Mutating a minibinder against a YdhG-like domain

The target is a YdhG-like domain-containing protein from the Patescibacteria group, with the sequence: MNNDLKAKLGDKWLVFNKLHQFILSLSPEMECRLCTVYVRYMLGNNIIAVVYFRGKFVSSCQLDVGFAFKGKPKNHSFINAKYMNYPNINYSIKLKNSNDITKKLTDIIKSMIILNPSKKSYAK

The starting minibinder has 89 residues: MTKEELVNKVAEKYGLGLNVIDNDDYEIFEIMNDEYDDIAMVYYDKEKKAWTVFDIEKQDSYSAKSLKGLLKIVEKVLKEEKEEEEENQ

Predicted structure:
């Protein structure tokens, strides 16, 4: 994964890898998949984050990152992610370089991510 | 036939596979190629009260209120992606 992903990310690798390692650190069960325009992070059958490195929303930033948050974060850099049209992703942030990934930012993300998401529904 | 089975038949027509992301809050039919790259997602949008097809690479979505409309949109999206793939070879 690292070699293929590093080649695809190019000069975005530094900011991506910092974010990637942080998202993986949220749970030992966190899984990810590389797609054409993003990397998707999941806990079981629950979508947790999408990290866009390519596409129409990455024109003024290195990464456009959406999260499944439990509510609105108290941080003005996050915006509503409705424009992404990605299921379960509700808040997003644009990252211009790895210096945008501060402890303050990662603490906010930790507080807002749902690490025990809903399980498959059973008949009622 | 279930909605999953019908969407899967359309995906198979274009050489694609289907994965289901299913939990208490949502069900998504994820259409992917043999390299497990996501091509499209199909799900019910509760706000729109409509079935939605999200074209992942174009980052566009289309909605339909009927199953027939949904399957037409799925086929349109997958056909366009297949034609683009062939042009880029």
């Amino acid at each position: 994964m690292n070699n293929d992903l590093k080649a695809k990310l190019g000069d975005k690798w530094l900011v991506f890898n910092k974010l990637h390692q942080f998202i993986l650190s949220l749970s030992p069960e966190m899984e990810c998949r590389l797609c054409t325009v993003y990397v998707r992070y999941m806990l079981g059958n629950n979508i947790i984050a999408v990290v866009y490195f390519r596409g129409k929303f990455v024109s003024s930033c290195q990464l456009d990152v959406g999260f499944a948050f439990k509510g609105k974060p108290k941080n003005h850099s996050f915006i509503n992610a409705k424009y992404m049209n990605y299921p379960n992703i509700n808040y997003s942030i644009k990252l211009k370089n790895s210096n945008d990934i501060t402890k303050k930012l990662t603490d906010i993300i930790k507080s807002m991510i749902i690490l025990n998401p809903s399980k498959k529904s059973y008949a009622k | 036939m279930t909605k999953e089975e019908l969407v899967n038949k359309v995906a198979e027509k274009y050489g694609l596979g289907l994965n289901v992301i299913d939990n208490d809050d949502y069900e998504i039919f994820e259409i992917m190629n043999d390299e497990y790259d996501d091509i499209a997602m199909v799900y019910y949008d509760k706000e729109k009260k409509a079935w939605t097809v999200f074209d992942i690479e174009k980052q566009d979505s289309y909605s339909a209120k009927s199953l027939k409309g949904l399957l037409k949109i799925v086929e349109k999206v997958l056909k366009e992606e297949k034609e683009e793939e062939e042009e880029n070879q």

The binder presents its strands and loops to a target surface that includes basic R33, R40 and K56, aromatic Y38, and the loops at C35–V37 and N85–N88. Below, mutated residues belong to the binder and their contact partners to the target, and the reference is the best design so far. All structures and outcomes are computed, and none is confirmed by experiment.

1. The first candidate carries I21V and Y26T. I21 packs against target M42 and N45, while Y26 hydrogen-bonds to N88 and the I47 backbone. With these mutations, the binder is predicted to bind far worse. V21 keeps only M42 and T26 has no stable partner, suggesting that the shorter side chains lack reach.

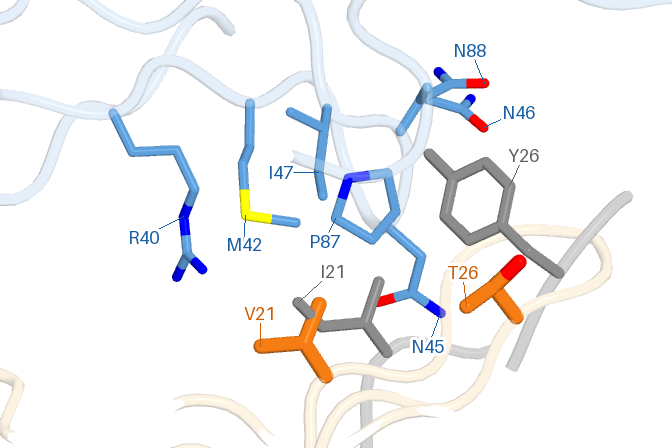
I21V and Y26T near target M42, N45, I47 and N88, with old side chains gray, new ones orange and target residues blue. These views use one predicted model apiece and draw its polar contacts as dashes; the text goes by what most predictions agree on, which may be fewer bonds.

2. D22S, N23E, M41F and Q59E replace residues touching target K120 and N45 (D22), N45 and N46 (N23), Y86 and P87 (M41), and Y52, K56 and F57 (Q59). If tested, this candidate should fall far behind the reference. It has no reliably modelled binding position, so the cause cannot be traced.

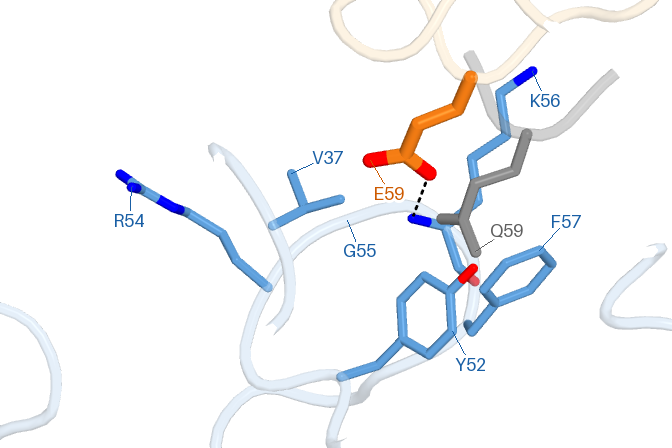
Q59E beside target Y52, K56 and F57.

3. I28R and F54Y alter hydrophobic residues resting on target P87 and on N85 and Y86, respectively. The predicted outcome is strong destabilization of the complex. R28 still meets P87, while Y54 trades its packing for hydrogen bonds to Y52 and the M84 backbone. Burying extra polar groups here may be costly.

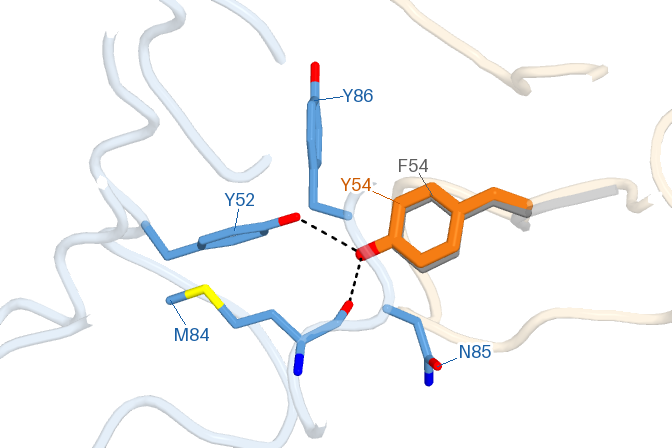
F54Y among target Y52, M84, N85 and Y86.

4. N23D changes an amide bonded to target N46 and the N45 backbone, and M32I a residue grazing R33. The binder ends up with far weaker predicted binding. I32 still grazes R33, but D23 bonds instead to N88 and the I47 backbone, and binder I21 and D22 lose their hold on N45. Aspartate cannot donate a side-chain hydrogen bond, which may unsettle this strand.

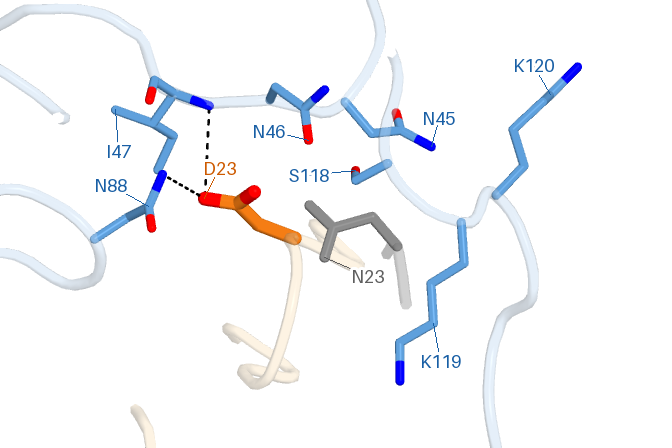
N23D near target N45, N46, I47 and N88.

5. Y43M and F54M replace rings lying on target P87 and on N85 and Y86. This candidate is expected to come out ahead, and it becomes the reference. M43 retains P87, M54 touches its surroundings only lightly, and binder N23 and D25 gain hydrogen bonds to target N88. Flexible methionines may let the sheet settle differently.

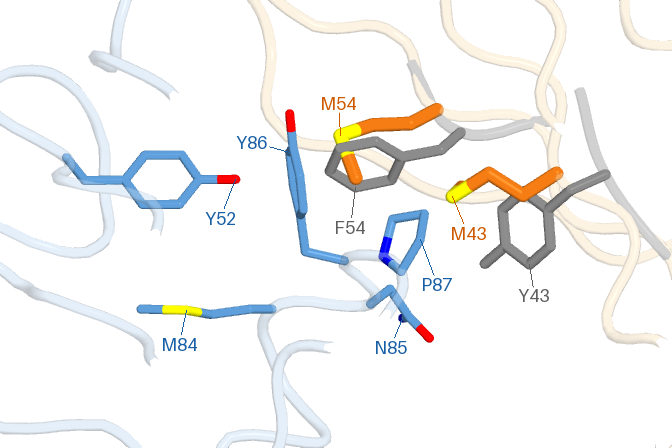
F54M and Y43M beside target Y52 and M84–P87.

6. M41D and I56V affect the packing on target Y86 and P87 and on Y38, respectively. Together they greatly destabilize the modelled complex. D41 hydrogen-bonds to Y38 and V56 moves to T36. A new polar bond probably cannot repay the lost hydrophobic cover on these rings.

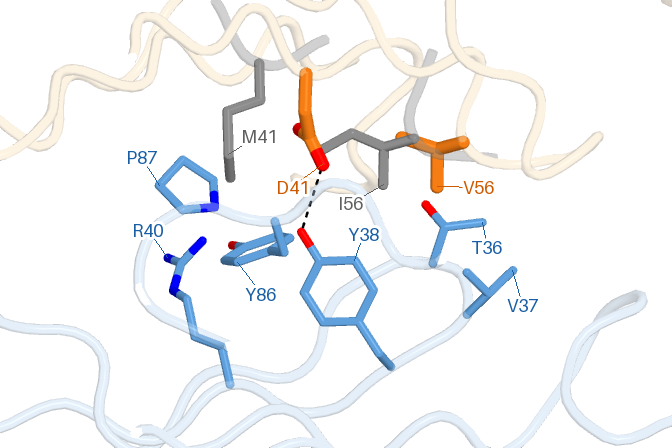
M41D and I56V near target T36, Y38, Y86 and P87.

7. The candidate combines E27K, E30F, M43Y and S61T. E27 has no stable partner, E30 forms salt bridges with target R33 and R40, M43 touches P87, and S61 touches N85. Predicted binding improves, and all four mutations are carried forward. The binder shifts: F30 packs on R40, I47 and Y86, the restored Y43 bonds to the N85 backbone, and binder N19 bonds to R40. K27 stays free and T61 keeps N85. Aromatic packing plausibly outweighs the lost salt bridges, although no mutation is isolated.

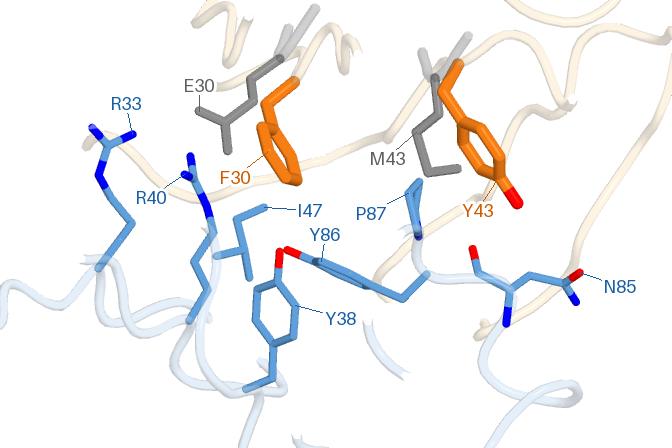
E30F and M43Y near target R33, R40, I47 and N85–P87.

8. D24E lengthens a residue now touching target K120 and S121, and E47K reverses a charge with no steady partner. The pair should outperform the reference, and both are kept. E24 only brushes P117 and K120, K47 stays free, and binder N23 exchanges its bond to target N46 for one to N88. These contacts do not clearly explain the gain.

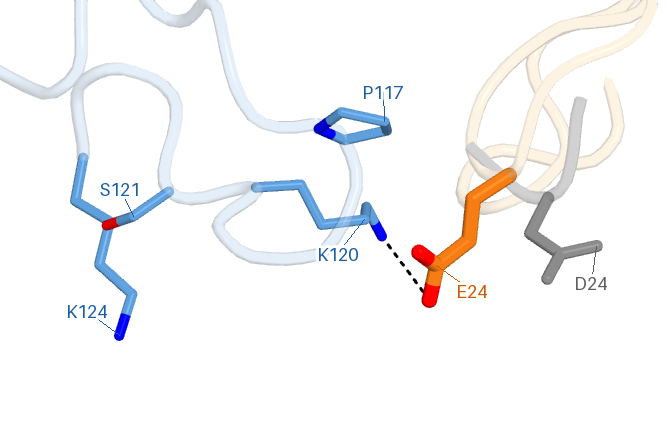
D24E near target P117, K120 and S121.

9. N23S, F30Y, Y36W and M41F come together. N23 bonds to target N45 and N88, F30 lies on R40, I47 and Y86, Y36 grazes R33 and C35, and M41 covers Y86 and P87. The computed effect is destabilizing. S23 bonds only to N46, Y30 gains a bond to Y86 but loses I47, W36 packs on R33, and F41 keeps both partners. Binder N19 and Y43 also lose hydrogen bonds, so several small disruptions may add up.

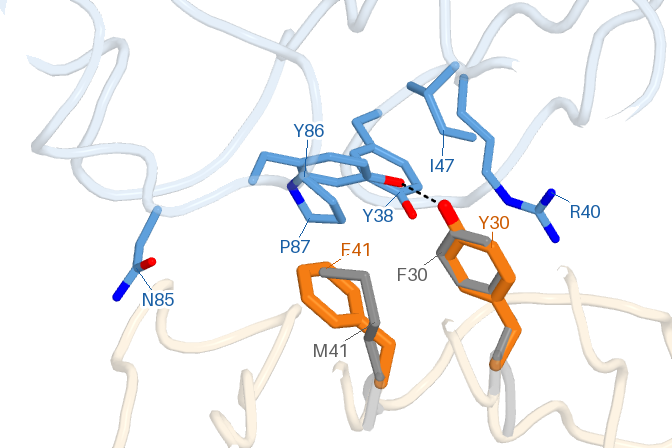
F30Y and M41F near target R40, I47, Y86 and P87.

10. I21Q replaces a residue packed on target N45, and Y36W one skimming R33 and C35. The binder is predicted to bind about as well as before, so the reference stands. Q21 adds bonds to the G44 and N45 backbone, and W36 packs on R33. The new bonds may merely replace those made with water.

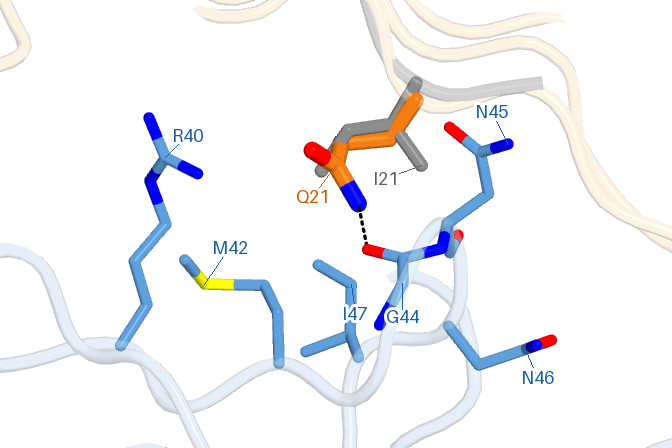
I21Q beside target G44 and N45.

11. F30P and M41Q replace the side chains covering target R40, I47, Y86 and P87. If tested, the candidate should trail the reference. Both new residues make only faint contact, and binder D37 loses its packing on target C35. Lost packing is a likely cause, and proline also suits a strand poorly.

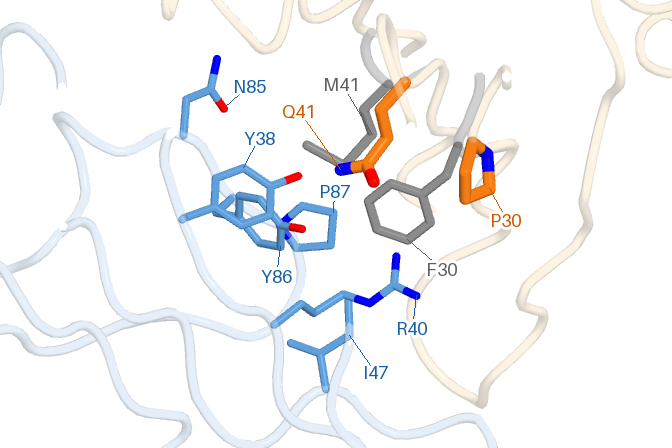
M41Q and F30P near target Y38, R40, Y86 and P87.

12. The mutations are N23A, Y36N, D38N and E57K. N23 bonds to target N45 and N88, Y36 grazes R33 and C35, D38 pairs with R40 and bonds to Y38, and E57 touches V37. The predicted result is a much less stable complex. A23 and N36 make little contact, N38 keeps only C35, and K57 meets T36. Losing hydrogen bonds and negative charge against a basic surface probably contributes.

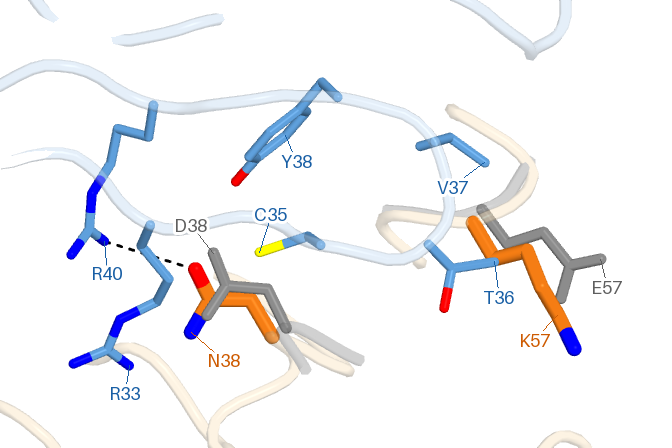
D38N and E57K near target C35–Y38 and R40.

13. D38M, M41K, K47Y and I56P replace, respectively, the acid paired with target R40, the methionine on Y86 and P87, a free lysine, and the isoleucine on Y38. Predicted binding ends up far worse. No dependable arrangement emerges, though removing an acid and adding a lysine near R40 could be electrostatically unfavorable.

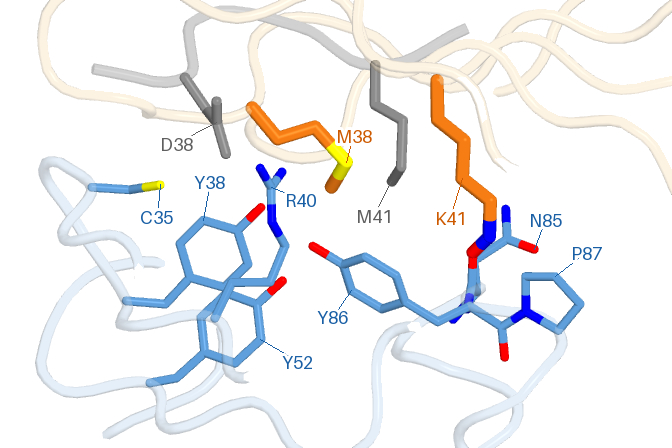
D38M and M41K near target Y38, R40, Y86 and P87.

14. D25Q, F30M, I56E and E57S alter a slight contact with target N88 and the packing on R40, I47 and Y86 (F30), Y38 (I56) and V37 (E57). This candidate should finish behind the reference. Q25 bonds to N88 and E56 to Y38, but M30 and S57 scarcely reach the target. Methionine may be a poor substitute for a flat ring against R40.

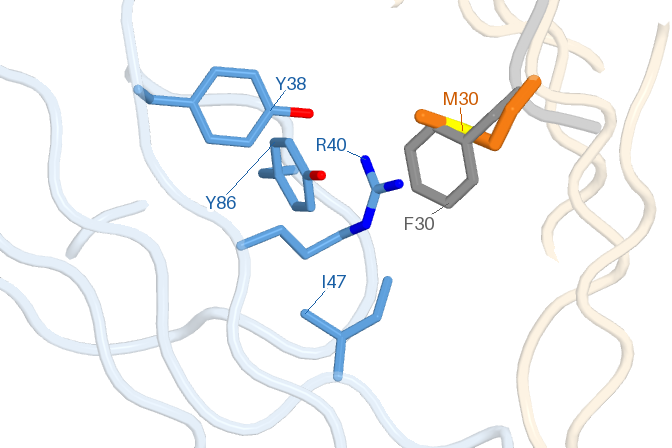
F30M near target Y38, R40, I47 and Y86.

15. E24A and Y36E change residues that only brush the target, at P117 and K120 and at R33 and C35. The computed stability of the complex is essentially unchanged, and neither is kept. A24 has no lasting contact, and E36 packs on R33 without a salt bridge. Both positions appear peripheral.

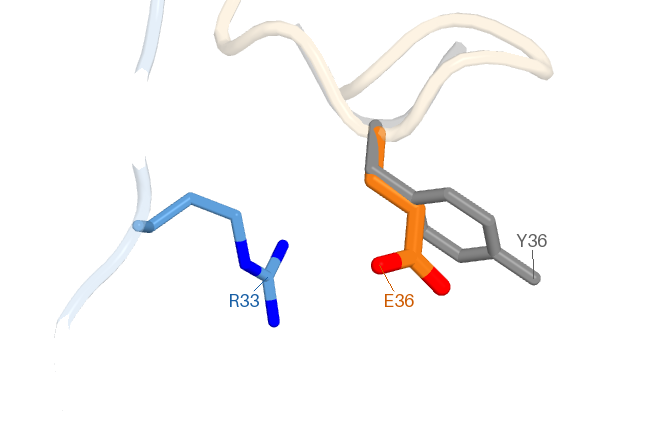
Y36E beside target R33.

16. I21M, E24A, F30H and Y36I replace the packing on target N45 (I21) and on R40, I47 and Y86 (F30), along with both peripheral residues. The binder's predicted binding stays about the same, leaving the reference in place. M21 spreads across M42 and N45–I47, H30 packs on R40 and bonds to Y86, A24 is free, and I36 grazes L34 and C35. Histidine's ring may stand in for phenylalanine's, or M21 may offset a loss.

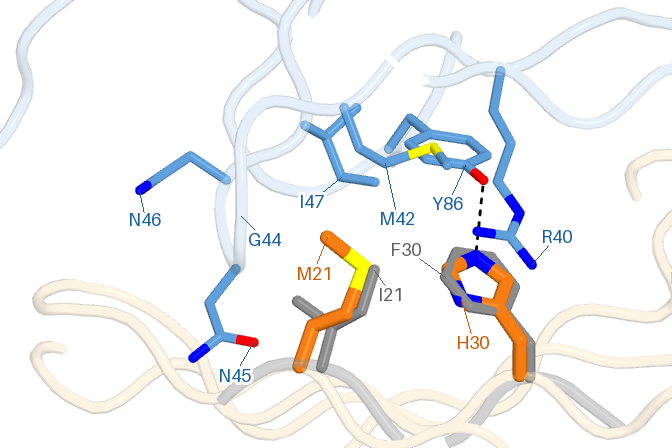
I21M and F30H near target R40, M42, N45–I47 and Y86.

The best design is candidate 8, which differs from the start by D24E, E27K, E30F, E47K, F54M and S61T. It has a confidently modelled interface and is predicted to bind far better than the starting binder: MTKEELVNKVAEKYGLGLNVIDNEDYKIFFIMNDEYDDIAMVYYDKKKKAWTVMDIEKQDTYSAKSLKGLLKIVEKVLKEEKEEEEENQ

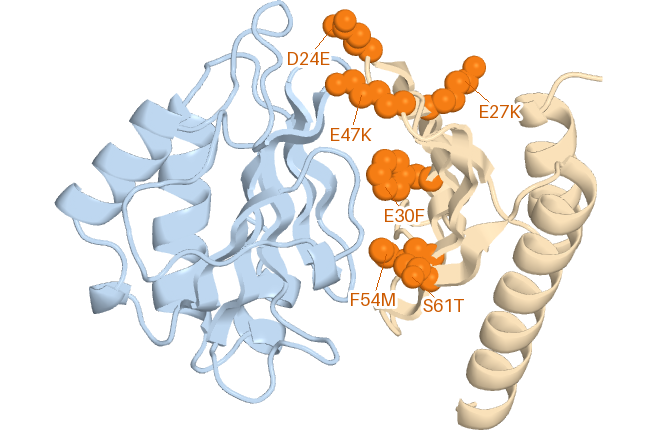
The final complex, with the target pale blue, the binder pale orange and side chains differing from the start as orange spheres.

Because mutations come in groups, the preferences at single positions remain inferences. The predictions favor largely hydrophobic cover on target N85–P87, supplied by binder Y26, I28, M41, Y43 and M54. They also favor a ring at binder position 30 against target R40 and Y86: phenylalanine features in an improvement and histidine appears tolerated, although the tyrosine candidate falls behind.

Around this core, the favored binder keeps D38 paired with target R40, N23 bonded to N45 and N88, and I56 on Y38. Binder D37 holds target C35 and T36, while Q59 and D60 engage K56. Binder positions 24 and 36 accept varied side chains, and position 21 accepts glutamine or methionine. The predictions argue against shortening Y26, replacing N23, neutralizing D38, or putting polar or charged residues at position 41, and added hydrogen bonds do not appear to compensate for lost packing.